# Side-chain swaps in a nanobody designed against Salinisphaera shikimate kinase

The target is a shikimate kinase protein from Salinisphaera, possibly a single domain of it: MDNATPQDLHRAFAQRIKSFRTARGMTLVDLSALTGIGKSTLSNLERGQGNPTIETIWQLAQVLDVGYGELVGHAAPQASVAAGVSVVFIDREDAERKIETFRMRFEAGGSRQANAHAAGVSEHVLVLRGTLTVATPADRARLHAGDAWTFAADQPHRYEAGNAEAAALVSVVYPGVRPT

The starting nanobody, numbered sequentially along its chain: QVQLVESGGGLVQAGGSLRLSCAASGNTFFNTIWGWYRQTPGSQRELVATIGYNVMLNAGNTNYVDSVKGRFTISGDNAKNTVYLQMSSLKPEDTAVYYCNLYGFGTKKGGNYDYWGQGTQVTVSS

Here is the predicted structure of the unmutated complex.
Amino acid sequence: MDNATPQDLHRAFAQRIKSFRTARGMTLVDLSALTGIGKSTLSNLERGQGNPTIETIWQLAQVLDVGYGELVGHAAPQASVAAGVSVVFIDREDAERKIETFRMRFEAGGSRQANAHAAGVSEHVLVLRGTLTVATPADRARLHAGDAWTFAADQPHRYEAGNAEAAALVSVVYPGVRPT
Amino acid sequence: QVQLVESGGGLVQAGGSLRLSCAASGNTFFNTIWGWYRQTPGSQRELVATIGYNVMLNAGNTNYVDSVKGRFTISGDNAKNTVYLQMSSLKPEDTAVYYCNLYGFGTKKGGNYDYWGQGTQVTVSS
């Protein structure tokens, strides 16, 4: 096993960000607009500077359409997406419909408020452990381990754990793309 | 194939407000940059505002040309596949044809796609 220094790892990460961005024809301005990360922050990251948070790395992975490990060069750790809530990206399927699957873990009392996704997107939730309440403006479900629920995710939605830890598989299902 | 339809243009007095809308039909993209551009006769099309969207992260950052900062606001409604430009404190210099632009980034192997609306006239009288 090579004994790469922390700066060697930062430089490799920086090179991967730039490579993935340019391969997709994105400018730094484009990447900033899509990720919500400041342009100067992205420029510094591509120069091997700065200490990106796990959340920042995850945001980059989403926009660059790569796995977390593909970006950082090893298996993806958990990303904290809210107080007491973490998510691990599991897989993306790019067939007739794009489907992305995540494993979510909630500490007792953890909650996540999510913005509406694009039109026609749905989410499929399978609770693995504990109890989760999932709510949209239109509907609400309290789910126990083994329960599954599908809801329209093109509206604001919220996940809430009760007084115990909870875990779920969540699949984000995108509408199909139809050639004309 | 994506088609863009702008609406909301018209005639307004200086100091007034207008809200432009642009609705997209057809395919959607994982990464999208919406833009509003404007053009006067004899000039090149000028960027006014942009907003980025990623399906997982939703709205990212906005950008504005300096001449409209603080007066114009770009926003989106993901459920309606629509982008808006709220224009306030309008000046005669804002008179132009306003065009909606959607730049879609393809999937892993796909190319990038650039779509334009037909434009909507905004006229600001003194």

Every structure and outcome here reflects how a prediction model sees the interface, and none is a laboratory measurement.

## Step 1: G52→P and F105→L

The nanobody receives G52→P in CDR2 and F105→L in CDR3, and the predicted effect is strongly negative. In the starting design, G52 grazes target A33 and L34, while F105 rests against target M26, D30 and L34. The variant has no reliable pose. Proline may distort the backbone, and leucine may cover less surface than the aromatic ring. The starting design remains the template, the running best on which each step builds.

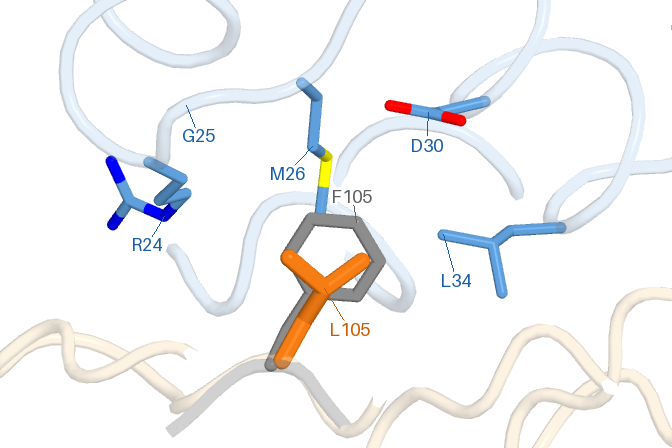
F105→L near target M26, D30 and L34, with the old side chain gray, the new one orange and target residues blue. Only one of the repeated predictions is pictured each time, with dashes for its possible hydrogen bonds; the text counts only contacts that most of the models share.

## Step 2: Y103→I and N112→R

With Y103→I and N112→R, both in CDR3, the variant comes out ahead in the prediction. N112 hydrogen bonds to the backbone of target R24, whereas R112 forms a salt bridge with target D30. I103 brushes that same aspartate, where Y103 has no consistent contact.

The pose also shifts. Binder F30, I33 and N54 gain contacts with target D65, A33 and the Q62 backbone, respectively, while binder M56, L57 and N61 give up some of theirs. The new charge pair plausibly helps, though neither swap is tested alone. Both enter the template.

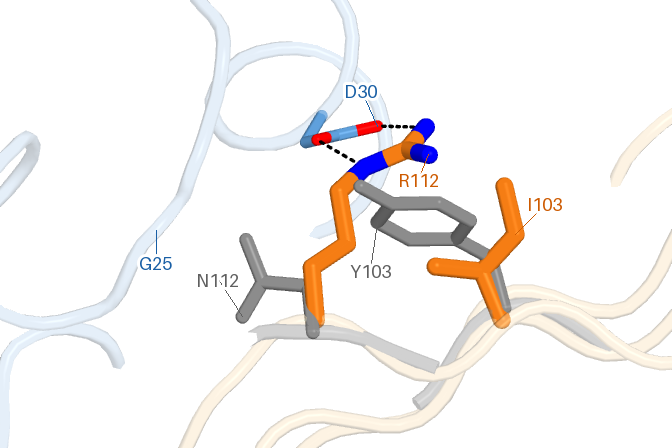
Y103→I and N112→R beside target G25 and D30, with the old binder overlaid on the new pose.

## Step 3: F105→E and K108→Q

The CDR3 swaps F105→E and K108→Q give much lower predicted affinity. In the template, F105 covers target G25, M26, D30 and L34, and K108 skims target A23, R24 and D65. The variant cannot be placed with confidence. Glutamate would put a negative charge beside target D30 and its nonpolar neighbors, a likely penalty, though losing the lysine may contribute.

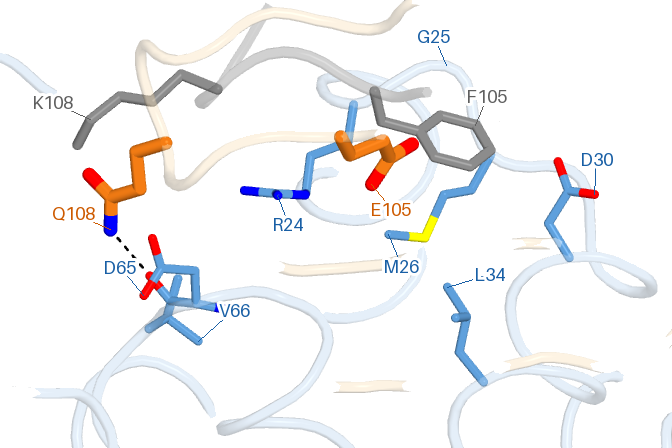
F105→E and K108→Q with target R24, M26, D30, L34 and D65.

## Step 4: F30→Y and F105→S

Combining F30→Y in CDR1 with F105→S in CDR3 leaves the design far behind in the prediction. Binder F30 lies against target D65 in the template, but no dependable pose shows what tyrosine does there. Tyrosine adds only a hydroxyl, whereas serine removes the ring covering target M26 and L34, so F105→S seems the likelier cause.

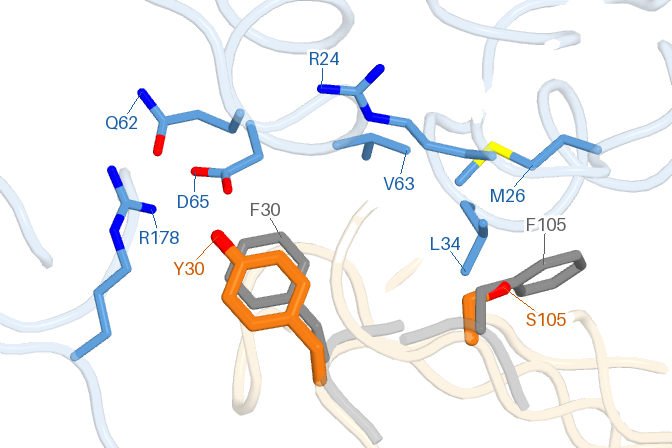
F30→Y and F105→S overlaid on the template pose, near target M26, L34 and D65.

## Step 5: I33→R and G110→F

For I33→R in CDR1 and G110→F in CDR3, the predicted effect is large and negative. Binder I33 sits against target D30, A33 and L34, while G110 lightly meets target A23 and R24. The model finds no convincing arrangement for the variant. Although arginine could in principle pair with target D30, it may be too long and polar for this spot, and replacing glycine may restrict CDR3.

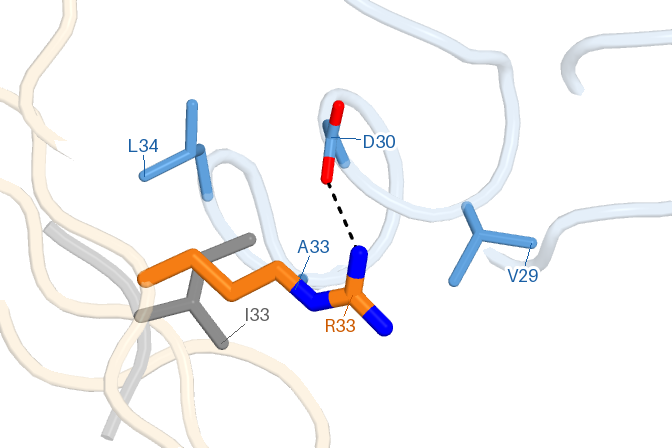
I33→R with target V29, D30, A33 and L34.

## Step 6: F105→L and R112→V

Predicted affinity is far lower when CDR3 carries F105→L and R112→V. Valine cannot reproduce the salt bridge from R112 to target D30, and leucine lacks the flat face that F105 presents to target M26 and L34. Either loss could matter, and the variant's placement is too uncertain to reveal replacement contacts.

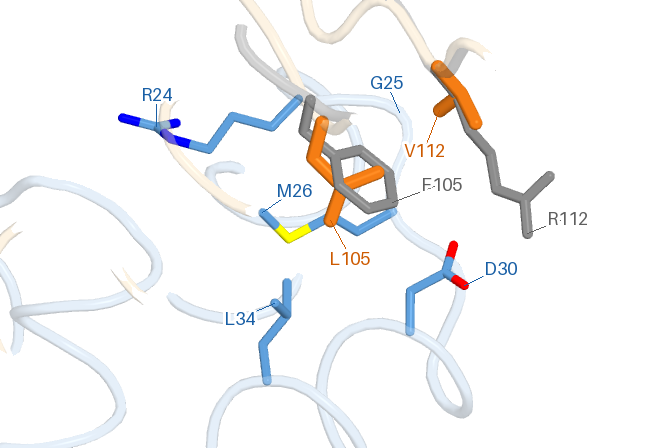
F105→L and R112→V overlaid on the template pose, near target M26, D30 and L34.

## Step 7: N31→I and G52→Y

This step pairs N31→I in CDR1 with G52→Y in CDR2 and comes out far behind in the prediction. Binder N31 contacts target M26 and L34 and hydrogen bonds to the backbone of target V63. An isoleucine side chain cannot make that bond, and tyrosine may not fit where G52 approaches target A33 and L34. No trustworthy pose is available to check either idea.

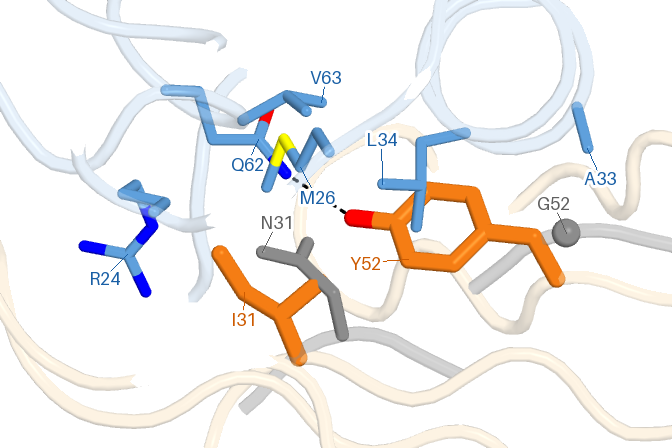
N31→I and G52→Y with target M26, A33, L34 and V63.

## Step 8: N31→D and F105→I

Together, N31→D in CDR1 and F105→I in CDR3 have a strongly negative predicted effect. Both original residues lean on target M26 and L34, and the variant has no well-defined pose. Aspartate resembles asparagine in shape but lacks its hydrogen-bond donor, which may cost the link to target V63. Isoleucine stays nonpolar but may be a poor substitute for a ring.

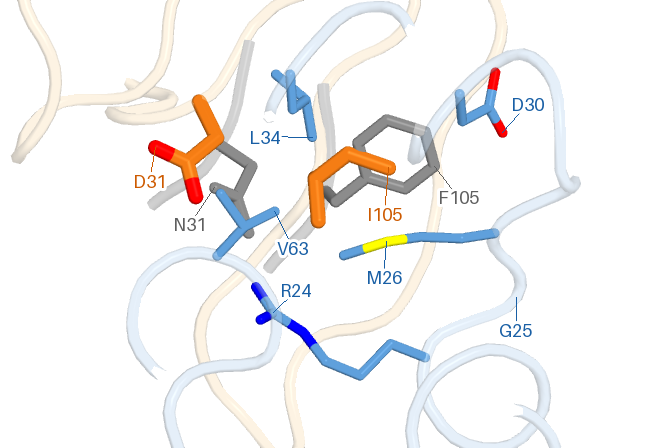
N31→D and F105→I with target M26, D30, L34 and V63.

## Step 9: M56→G and T107→R

With M56→G in CDR2 and T107→R in CDR3, predicted affinity is higher. M56 makes backbone hydrogen bonds with target A118 and A119 and rests on target A118 and P175, while G56 keeps no regular contact. T107 only grazes target D65, but R107 lies against it and forms a salt bridge.

Neighboring binder K108 gains hydrogen bonds with target R24 and the D65 backbone, though it also nears the like charge of R24. A closer hold on target D65 may outweigh the lost methionine contacts, but the swaps' contributions cannot be separated. Both are carried into the template.

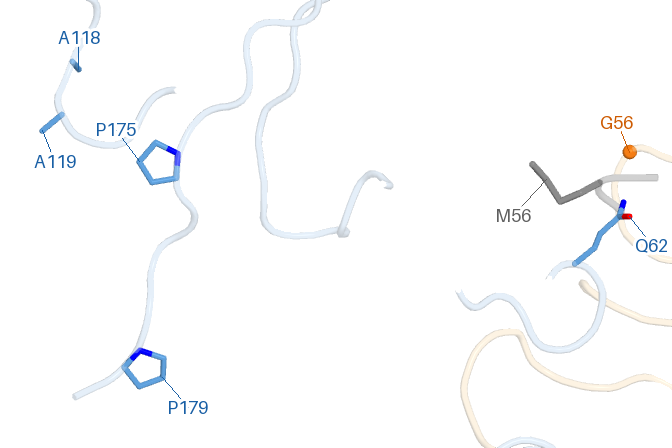
M56→G with target Q62, A118, A119 and P175.

## Step 10: I33→F and I103→L

The variant bearing I33→F in CDR1 and I103→L in CDR3 falls far behind in the prediction. It yields no credible pose. I103 has only a glancing contact with target D30, whereas I33 is seated on target D30, A33 and L34. Excess bulk at binder position 33 is therefore the more plausible explanation.

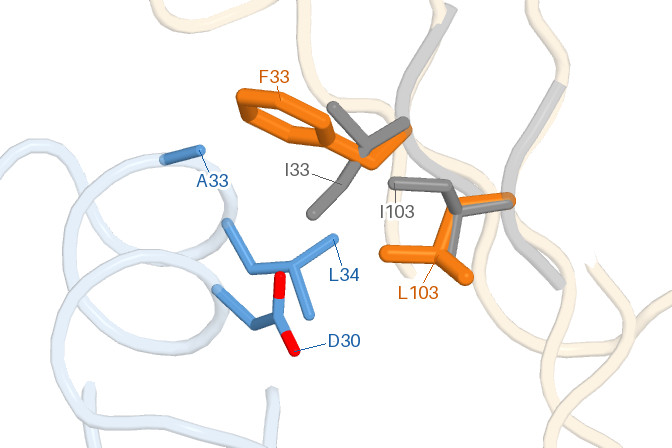
I33→F and I103→L overlaid on the template pose, near target D30, A33 and L34.

## Step 11: T32→I and I33→Y

The adjacent CDR1 swaps T32→I and I33→Y make predicted affinity much lower. Binder residue 32 brushes target L34 both before and after. Y33 retains the isoleucine's contacts with target D30, A33 and L34 and adds a hydrogen bond to D30, while binder F105 loses touch with target G25. These modest changes do not explain so large a drop.

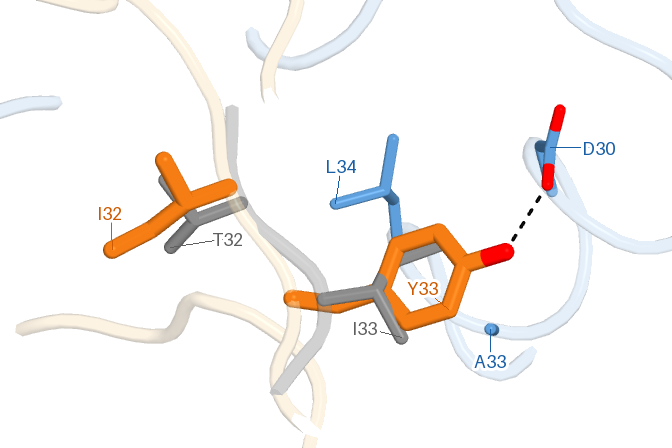
T32→I and I33→Y in overlaid binders, beside target D30, A33 and L34.

## Step 12: N54→Q and K109→L

The predicted effect of N54→Q in CDR2 with K109→L in CDR3 is negative. N54 rests on target Q62, whereas the longer Q54 reaches target L34 and V63 and hydrogen bonds to the L34 backbone. L109 gives up the lysine's faint contact with target A23 and R24. Binder K108 also loses its hydrogen bond to target R24 and its salt bridge to D65, and F105 leaves target G25. These CDR3 losses may outweigh what glutamine adds.

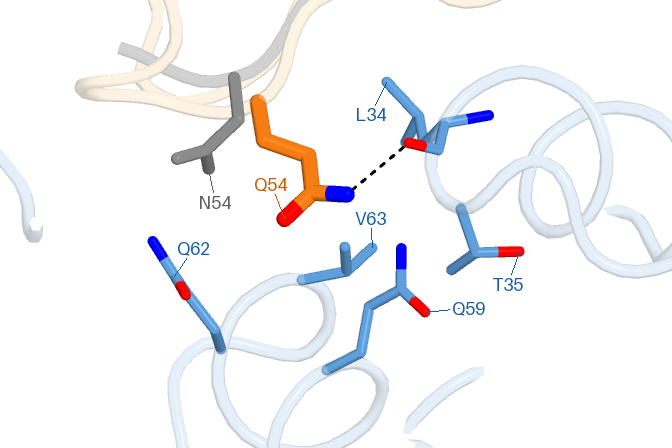
N54→Q in overlaid binders, beside target L34, Q62 and V63.

## Step 13: K109→N and R112→H

Making K109→N and R112→H in CDR3 puts the design behind in the prediction. H112 merely skims target R24 and G25, without the arginine's salt bridge to target D30, and N109 has no lasting contact. Binder K108 loses its hydrogen bond to target R24, along with the like-charge proximity, and F105 slips off target G25. Histidine is shorter than arginine and mostly neutral, so the missing charge pair is a likely cause.

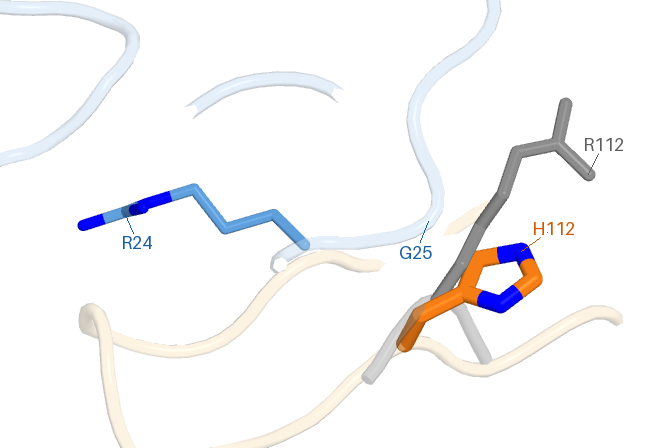
R112→H in overlaid binders, beside target R24 and G25.

## Step 14: R107→K and G110→S

After R107→K and G110→S in CDR3, predicted affinity is essentially unchanged. K107 only brushes target D65, without a salt bridge, and S110 drops the glycine's light contacts. Target G25 meets binder R112 instead of F105. Binder K108 loses its bond to the target D65 backbone but also moves clear of the like charge on target R24. The changes may cancel, or the R107 salt bridge may matter less than it appears to. The template is kept.

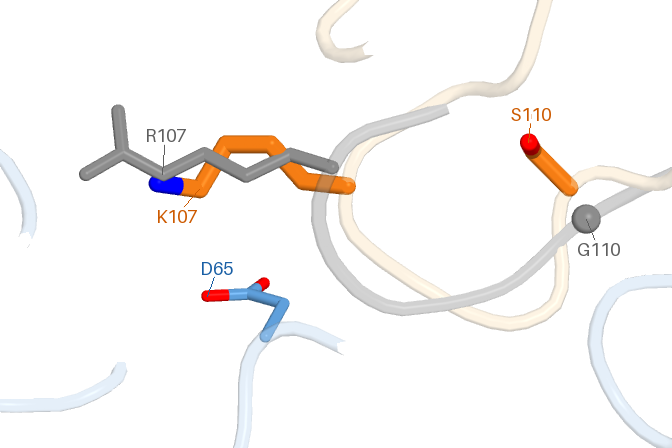
R107→K and G110→S in overlaid binders, with target D65.

## Step 15: N31→I and R107→K

Pairing N31→I in CDR1 with R107→K in CDR3 has a negative predicted effect. I31 keeps contact with target L34 but loses target M26 and the bond to V63, and K107 only grazes target R24 and D65. Binder N54, G106 and R112 gain contacts, while F30, F105 and K108 lose some. Since R107→K is tolerated alongside G110→S in step 14, losing the asparagine is the likelier cause.

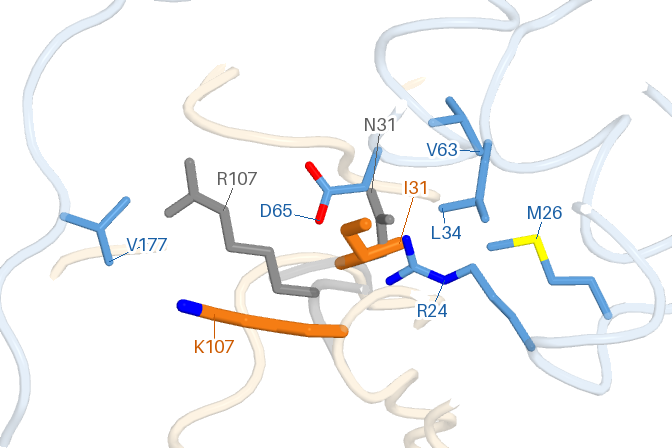
N31→I and R107→K in overlaid binders, beside target M26, L34, V63 and D65.

## Step 16: I33→D and G52→F

With I33→D in CDR1 and G52→F in CDR2, the design comes out far behind in the prediction. Both positions face target A33 and L34 in the template, and the variant's pose is unresolved. Aspartate would replace nonpolar contact with a negative charge near target D30, and phenylalanine may crowd the space that glycine leaves open.

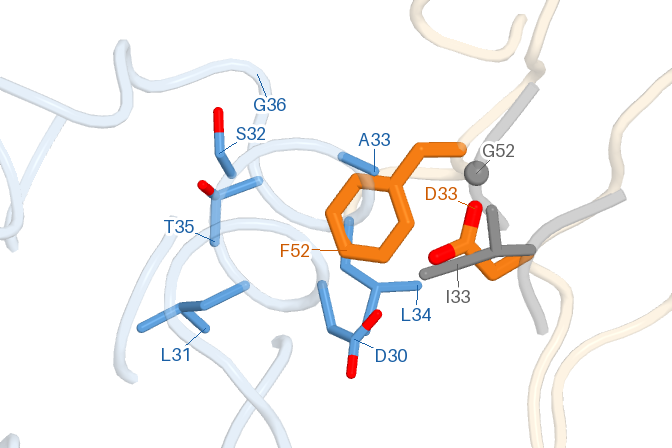
I33→D and G52→F overlaid on the template pose, near target D30, A33 and L34.

## Step 17: N31→P and I33→G

Predicted affinity is much lower for N31→P and I33→G, both in CDR1. The model cannot position this variant reliably. Proline lacks the amide that probably links N31 to target V63, and glycine removes the side chain resting on target D30, A33 and L34. Either could also reshape the loop.

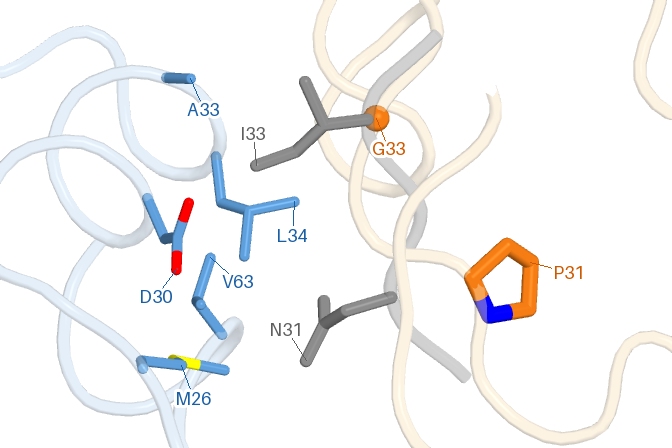
N31→P and I33→G overlaid on the template pose, near target M26, D30, L34 and V63.

## Step 18: N54→F and K108→Y

The swaps N54→F in CDR2 and K108→Y in CDR3 come out behind in the prediction. F54 keeps contact with target Q62 and adds target L34 and V63. Y108 lies on target V177, abandoning the lysine's hydrogen bonds to target R24 and D65 and its salt bridge to D65. Binder V55, N61 and R112 gain contacts, while F105 loses target G25. The added contacts apparently fail to repay the lost polar interactions.

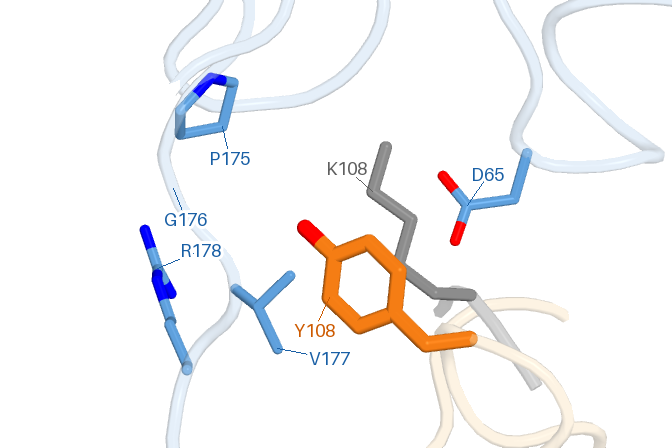
K108→Y in overlaid binders, beside target D65, P175 and V177.

## The best design and what the target favors

The best design is the template from step 9, carrying M56→G, Y103→I, T107→R and N112→R. It comes out far ahead of the start in the prediction, and its interface is modelled with moderate confidence.

Its sequence is: QVQLVESGGGLVQAGGSLRLSCAASGNTFFNTIWGWYRQTPGSQRELVATIGYNVGLNAGNTNYVDSVKGRFTISGDNAKNTVYLQMSSLKPEDTAVYYCNLIGFGRKKGGRYDYWGQGTQVTVSS

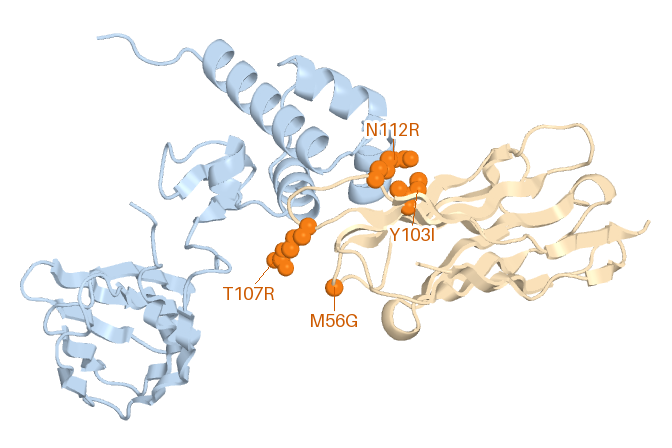
The whole final complex, with the target pale blue, the binder pale orange and side chains that differ from the start as orange spheres.

The predictions favor a closely fitted nonpolar center over target M26, A33 and L34, supplied by the binder's aromatic F105 and branched I33. Beside them, binder N31 offers a neutral amide to the target V63 backbone, and G52 leaves room for close approach. Every variant altering one of these positions falls behind, although each includes a second swap. Binder F30, N54, L57 and framework N61 provide the surrounding contacts.

Around this center, the predictions favor long, positively charged CDR3 side chains facing the target's aspartates: R112 at target D30, and K108 and R107 at target D65. Lysine appears tolerable at binder position 107, and the contacts of binder M56 seem dispensable.

On the binder, the predictions argue against removing the ring at 105, placing charge, aromatic bulk or glycine at 33, enlarging G52, replacing N31, or neutralizing 108 or 112. They also disfavor extra hydrogen bonds or packing gained at the expense of the central fit or those charge pairs.